Designing a minibinder against a Bacteroidota HAD family hydrolase

The target, a HAD family hydrolase or possibly one domain of it: MVISFDLDDLLIPGTKKFDTESQNLFQKITGVEKIRKGTIALFRELRERGHSIYIYTSSYRKQSSINFIFKSHGIPVDFAINRQIHNKELKERKNISSKLPSAFGIDLHIDDSDGVAIEGERFNFRIIIIKEDDCNWIKSILNKI

The starting binder, with 71 residues: QPPFSPAMQEALALTLAYIENTRRRAARGDSSEEEEEEARDLQDLVVEAMVALPMDQFRRVQRRATSIARQ

Predicted complex (target, then binder):
């Protein structure tokens, strides 16, 4: 499968807080954003099962900045969709939904937002919602694939 | 997937260490606004180059930059 992940408030702390992976000196030097504890293990397991891993964010972070975060942890992603790429691909449809994973060949999207779950029902794309206090979020994902 | 030359890898590591040195100097008031903007621009270019590397070269540059920055 092609599985996509949101960034802010799912994998990167923002207004929602959760434990993060340790950072090495290089990551501290380069100022990379912290990622949710368990992300390294999850991405390795998804890779082991033969899945592709995308990022799909509403932010305008550059693709190279997103790729650098995950590559610095040894878990490079296959593709990063930021708001610019979303807008360019969807054109006139860019505002019908905050995310449209089906337009990018995504089989499953992981997000924290209940609004995106409503969009999943409306536009028929598969989604799993993960909350900041979910201590078993990796298992919740792996049980549903 | 040909590797970047050792000279290119060393150049990336030196540039990363320069960026960190500029950041450290800025934190203590020892840098100009021009130096700080140059470091931000260089970081963008280095990030582009780093993400293009095979993972083994990425890790080598990572380790080398860290070593230089500790000096």
């Amino acid at each position: 499968m092609v599985i996509s992940f949101d960034l802010d408030d799912l994998l990167i702390p923002g207004t929602k807080k959760f434990d993060t992976e340790s950072q090495n000196l290089f990551q501290k030097i380069t100022g990379v954003e912290k990622i949710r504890k368990g992300t390294i293990a999850l991405f390795r397991e998804l890779r082991e099962r033969g899945h592709s891993i995308y990022i799909y964010t509403s932010s305008y972070r550059k693709q190279s900045s997103i790729n650098f975060i995950f590559k610095s942890h040894g878990i490079p992603v296959d593709f990063a969709i930021n708001r610019q790429i979303h807008n360019k691909e969807l054109k006139e449809r860019k505002n019908i939904s905050s995310k449209l994973p089906s337009a990018f060949g995504i089989d499953l999207h992981i997000d924290d937002s209940d609004g995106v779950a409503i969009e999943g029902e409306r536009f028929n794309f598969r989604i799993i919602i993960i909350k900041e206090d979910d201590c078993n979020w990796i298992k919740s994902i792996l049980n549903k694939i | 997937q040909p590797p970047f030359s050792p000279a290119m890898q060393e150049a990336l590591a030196l540039t990363l260490a320069y960026i960190e040195n500029t950041r450290r100097r800025a934190a203590r008031g020892d840098s100009s606004e021009e130096e700080e903007e140059e470091a931000r621009d260089l970081q963008d270019l280095v990030v582009e180059a780093m993400v293009a590397l095979p993972m083994d070269q990425f890790r080598r540059v990572q380790r080398r930059a860290t070593s230089i920055a500790r000096q």

The site is largely helical. Target L25, F26, I29 and F68 offer nonpolar surface, with polar target residues K62, S64, N67, K71 and S72 alongside. The binder meets it with three helices and the loop between its second and third. All structures and outcomes here are computed, and none has been tested by experiment.

Each mutant is compared with the parent, the best design up to that point. Residues belong to the binder unless marked as the target's.

1. R23K changes a first-helix arginine that hydrogen bonds to the backbone of target I29. The binder's predicted hold on the target is about unchanged, so the parent stays. Lysine makes the same bond, suggesting that either long, positive side chain can serve. Elsewhere, Q43 gains contact with target T30, while D44 loses its salt bridge to target K62.

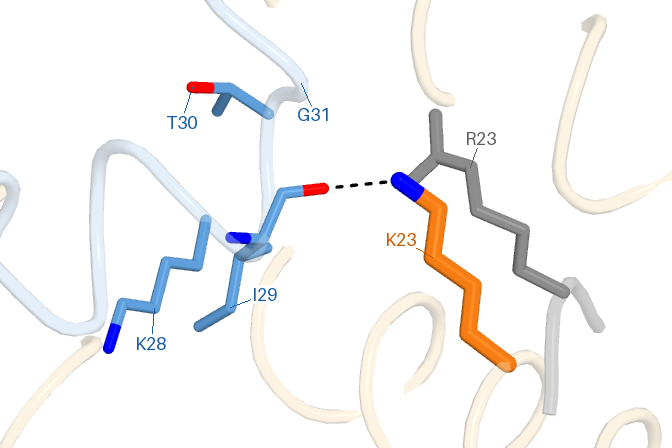
R23K beside target K28, I29, T30 and G31, with the old side chain gray, the new one orange and target residues blue. Throughout, dashed lines are the polar contacts of just the one model drawn; the text goes by what most predictions agree on, which may be fewer bonds.

2. D44S/E48H/F58A/R70K replaces the salt bridge partner of target K62, a hydrogen bond partner of target S64, a ring set among target F26, F68, K71 and S72, and an arginine against target L25. Relative to the parent, it is predicted to be very detrimental to binding. The model cannot place this mutant reliably. Losing the ring is a plausible cause, but the replacements cannot be judged separately.

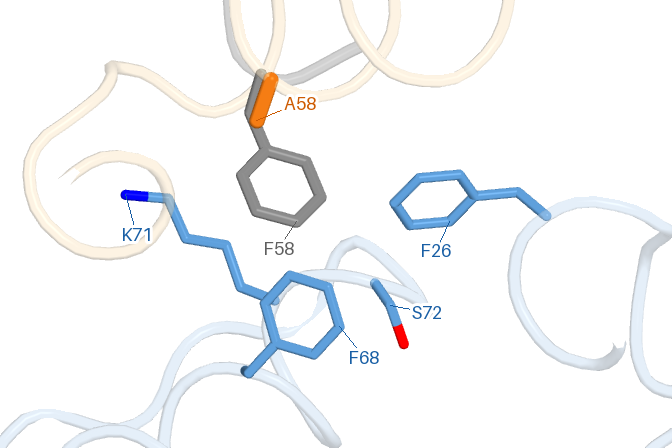
F58A, overlaid on the parent's pose, with target F26, F68, K71 and S72.

3. L53A shortens a loop residue whose backbone hydrogen bonds to target K71. The binder is now predicted to bind the target far more readily, and this mutant becomes the parent. The backbone bond persists and A65 meets target F26, though L16 leaves that ring and E48 loses its bond to target S64. These shifts do not clearly explain the gain; perhaps a small side chain lets the loop settle more comfortably.

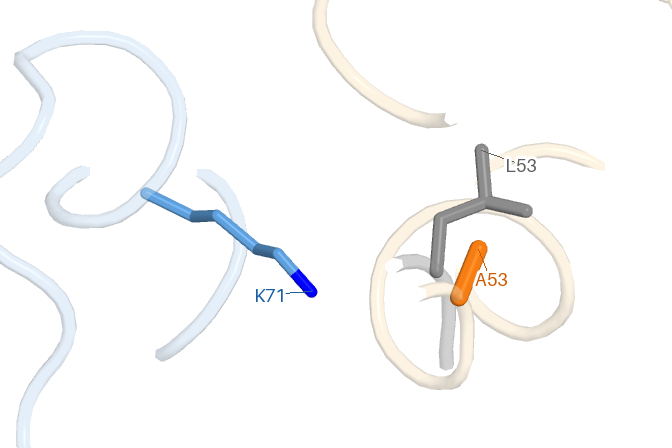
L53A next to target K71.

4. A53P changes the same loop residue, still bonded through its backbone to target K71. It is expected to strongly disfavor complex formation and is set aside. No dependable binding geometry emerges. Proline lacks an amide hydrogen and restricts backbone angles, either of which could upset a loop that binds through its main chain.

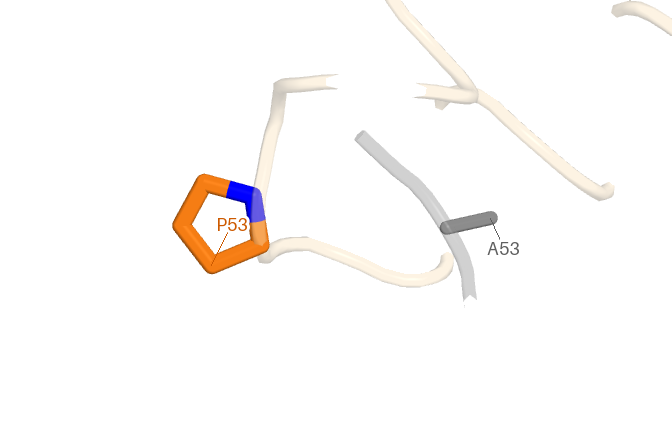
A53P, overlaid on the parent's pose.

5. Q62E puts a negative charge on a third-helix residue lying against target F26. Predicted affinity rises sharply, making this the new parent. Glutamate keeps that contact and hydrogen bonds to target N24. R59 also bonds to the backbone of target S72, and L16 returns to target F26. The benefit may come from this wider adjustment more than from any one bond.

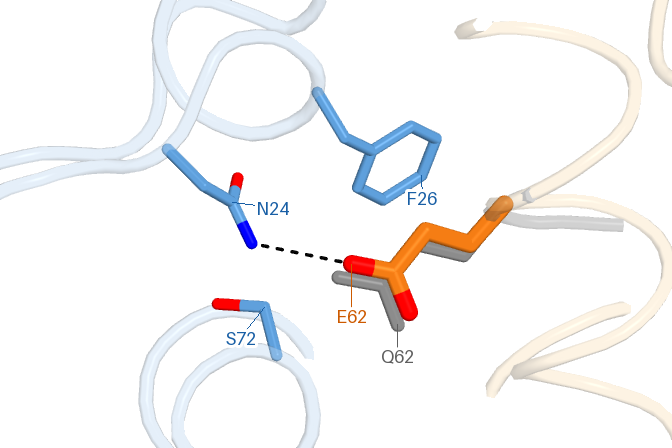
Q62E with target N24, F26 and S72.

6. F58S replaces the third-helix ring that touches target F26, F68, K71 and S72. The modelled hold loosens greatly, and the parent is kept. The binder's placement becomes uncertain. As this replacement comes alone, it shows that position 58 matters: a small, polar serine presumably cannot fill the space between the target's aromatic rings.

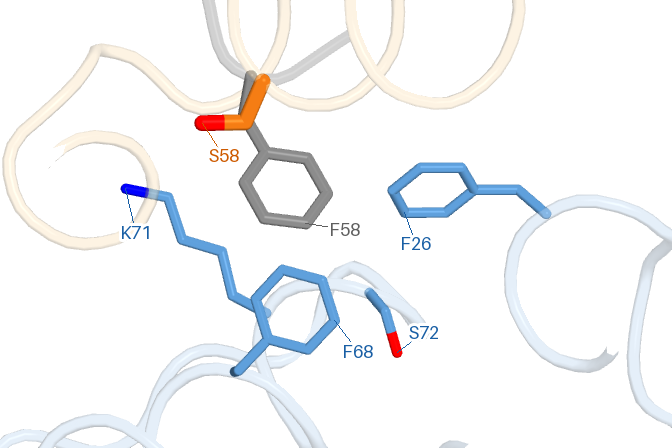
F58S, overlaid on the parent's pose, among target F26, F68, K71 and S72.

7. P54M/M55L/F58D/A69L alters a loop proline grazing target K71, a methionine against target K71 and P76, the F58 ring, and an alanine against target I29. The computed effect on binding is severely detrimental, so it is dropped. No trustworthy complex is found. Burying aspartate's charge beside aromatic rings is probably costly, although the other replacements may contribute.

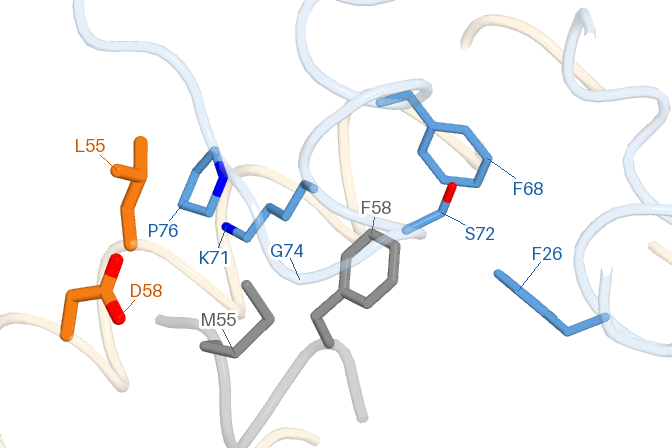
M55L and F58D, overlaid on the parent's pose, with target F26, F68, K71, S72, G74 and P76.

8. E20L/V47E/M55K/R70A changes the residues that touch, respectively, target I29, target S64 and F68, target K71 and P76, and target L25. The binder is predicted to bind much less readily, and the parent stands. Its position on the target is unresolved. A charge at 47 beside target F68, or a lysine at 55 near target K71, could be unfavorable, but neither is tested alone.

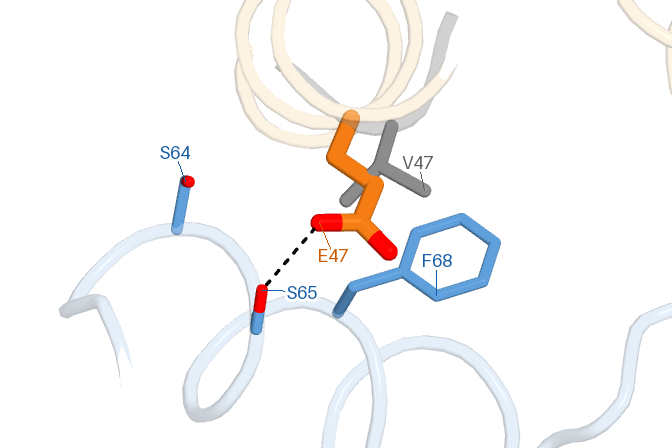
V47E near target S64, S65 and F68.

9. R59Y replaces the third-helix arginine that hydrogen bonds to the backbone of target S72. It likely disfavors complex formation by a wide predicted margin and is not kept. Tyrosine loses the bond and only brushes target G74. Arginine's flexible reach and hydrogen bond donors seem better suited to an exposed backbone than a rigid ring is.

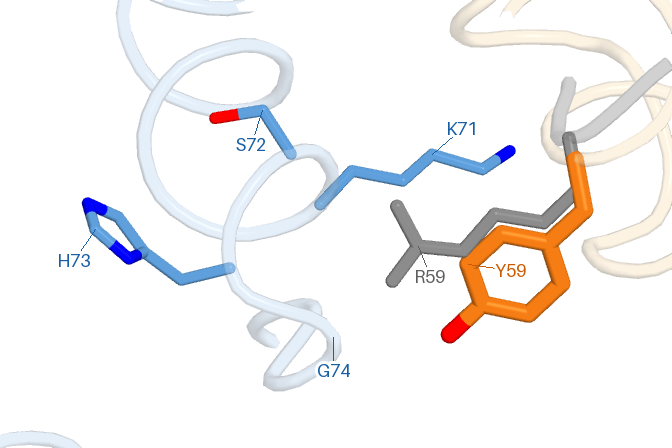
R59Y with target K71, S72, H73 and G74.

10. V51L enlarges a second-helix residue that rests against target N67 and F68 and bonds through its backbone to target K71. Computed affinity falls far below that of the parent, which is retained. The model offers no firm arrangement for the pair. Leucine is also nonpolar, so shape is the likely problem: its longer reach may push the backbone away from target K71.

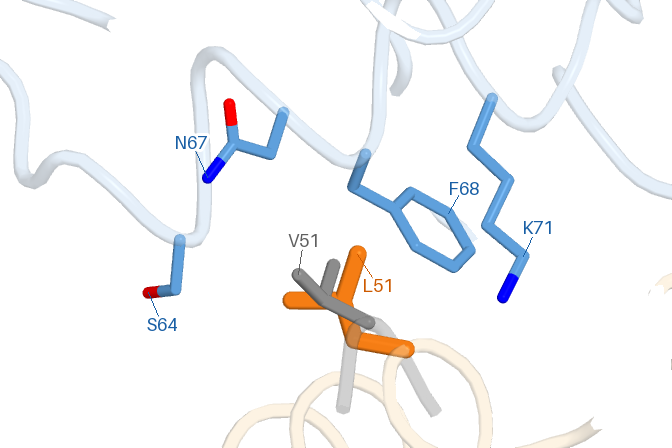
V51L among target S64, N67, F68 and K71.

11. R70D reverses the charge of a residue near the binder's end that lies against target L25. The predicted hold loosens markedly, so arginine stays. Aspartate scarcely reaches the leucine. Arginine's long carbon stem can cover a nonpolar neighbor while its charge remains in water, which a short acid probably cannot manage.

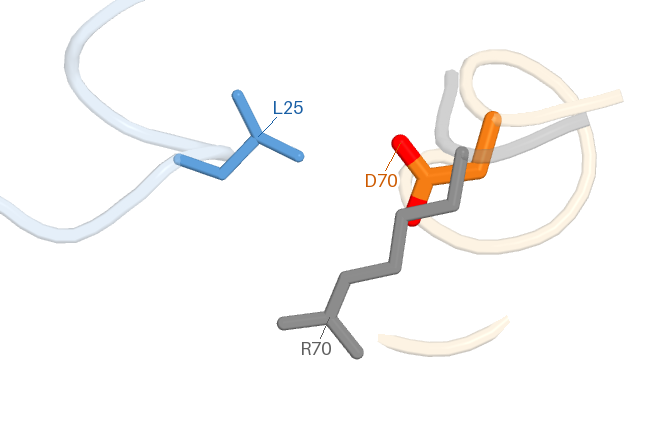
R70D beside target L25.

12. E20T/M55A/F58V/E62R changes the contact with target I29, the methionine at target K71 and P76, the F58 ring, and the glutamate at target N24 and F26. It is expected to be highly detrimental to binding and is discarded. No convincing docking results. Smaller side chains at 55 and 58 may leave gaps, though blame cannot be assigned within the group.

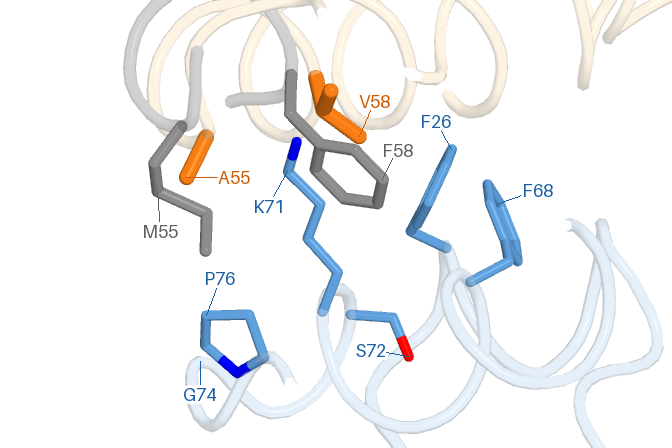
F58V and M55A, overlaid on the parent's pose, with target F26, F68, K71, S72, G74 and P76.

13. P54N replaces the loop proline, which only skims target K71. The binder is modelled as binding far less readily, and proline is retained. The mutant cannot be positioned with confidence. So slight a contact does not explain the loss; proline may instead hold the loop in shape for the neighboring backbone bonds.

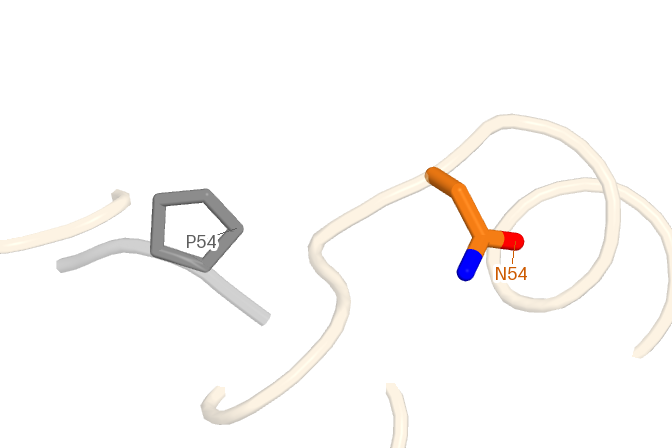
P54N, overlaid on the parent's pose.

14. A17I/I19A/V47F/I68L changes a second-helix valine touching target S64 and F68, along with three residues that have no steady target contact. It is predicted to favor complex formation and becomes the parent. I17 now reaches target I29, and F47 spans target S64, S65 and F68, while A19 and L68 still lack steady contact. L16 and E20 gain target T30, though R23 and Q43 lose their bonds to the target backbone. Added nonpolar coverage is a reasonable explanation, but no single replacement can take the credit.

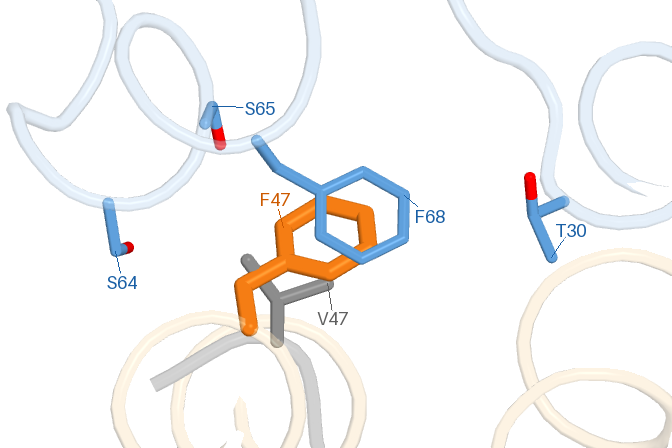
V47F with target T30, S64, S65 and F68.

15. E62Y replaces the glutamate that bonds to target N24 and lies against target F26. Predicted affinity decreases, and the parent is kept. Tyrosine makes both of the same contacts, so they do not account for the decline. Its bulky ring may fit less comfortably than a slender side chain.

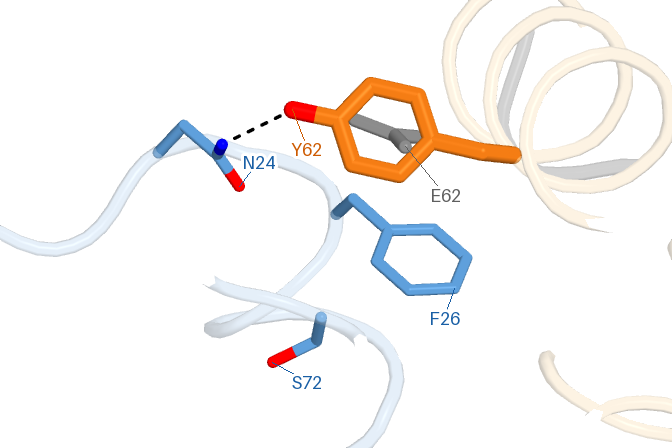
E62Y beside target N24, F26 and S72.

16. V51Q/A53S/A65M/R70G alters two residues whose backbones bond to target K71, the valine also touching target N67 and F68, plus those against target F26 and L25. The computed hold loosens drastically, so the mutant is left behind. No reliable pose is obtained. Crowding at 51 or 65 and lost coverage at 70 are all possible causes.

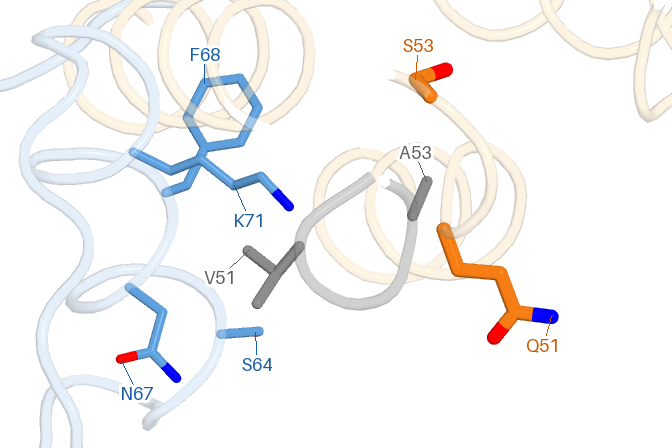
V51Q and A53S, overlaid on the parent's pose, with target S64, N67, F68 and K71.

17. E62Q restores the starting glutamine in place of the glutamate that contacts target N24 and F26. It is predicted to be roughly neutral for binding, and E62 remains. Glutamine still touches target F26 but lacks the bond to target N24. That bond thus appears dispensable here, and glutamate's earlier advantage seems to depend on the rest of the binder.

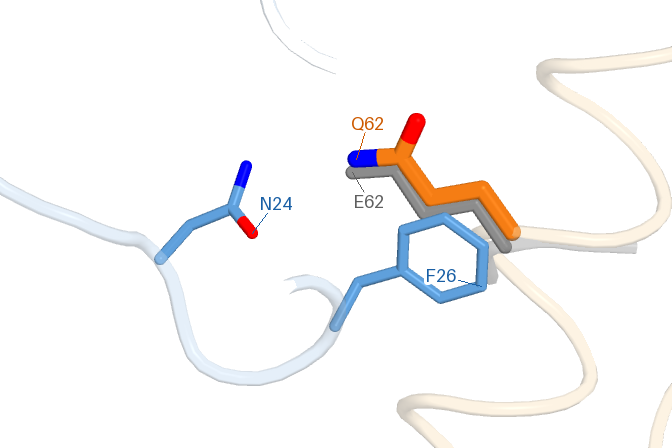
E62Q with target N24 and F26.

18. P54Q/F58W/R59Q/T66K replaces the loop proline, the F58 ring, the arginine bonded to target S72, and a threonine against target L25. The binder is expected to bind much less readily, and the parent stands. The model settles on no clear complex. Tryptophan may be too large, but positions 54 and 59 have each proved sensitive alone, so the cause stays open.

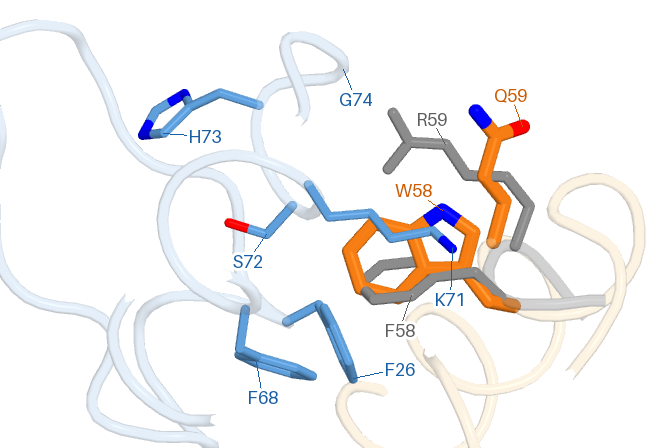
F58W and R59Q, overlaid on the parent's pose, with target F26, F68, K71, S72, H73 and G74.

19. D44G removes a second-helix side chain that now only grazes target K62, S64 and S65. Predicted complex formation is essentially unaffected, and the parent is retained. Glycine lightly touches target S64. R23 and Q43 regain their bonds to the target backbone, while R24 loses one to target K28. With its salt bridge already gone, aspartate probably had little to contribute.

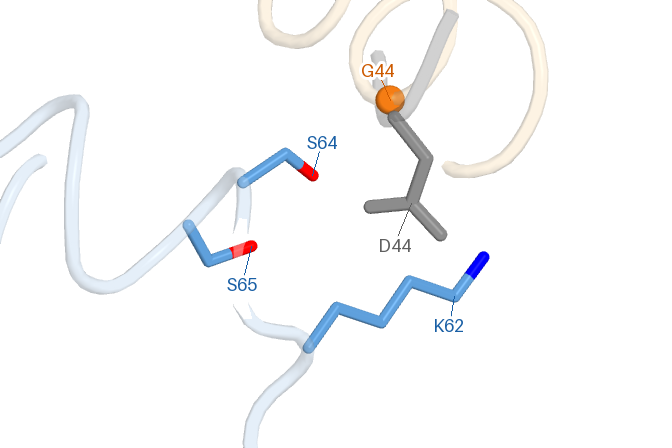
D44G near target K62, S64 and S65.

The best design is mutant 14, which carries A17I/I19A/V47F/L53A/Q62E/I68L relative to the start. It is predicted to bind far better than the starting binder, with a confidently modelled interface.

Its sequence: QPPFSPAMQEALALTLIYAENTRRRAARGDSSEEEEEEARDLQDLVFEAMVAAPMDQFRRVERRATSLARQ

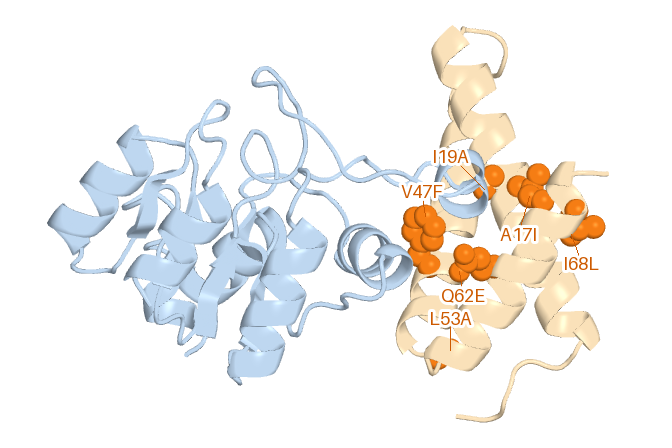
The final complex, with the target pale blue, the binder pale orange and side chains that differ from the start as orange spheres.

For this target, the predictions favor nonpolar coverage of the aromatic patch, supported by backbone hydrogen bonds. The binder should keep phenylalanine at 58, against target F26 and F68, and compact valine at 51. In the loop, alanine at 53 and proline at 54 appear to support the bonds to target K71. Arginine suits 59, reaching the backbone of target S72, and 70, covering target L25. Position 62 takes glutamate or, in the final design, glutamine. Isoleucine at 17 and phenylalanine at 47 extend the coverage, though they are favored only as part of a group. Positions 23 and 44 tolerate the replacements tried alone.

The predictions argue against a small polar residue at 58, a longer side chain at 51, proline at 53, asparagine at 54, tyrosine at 59 or 62, and a short acid at 70.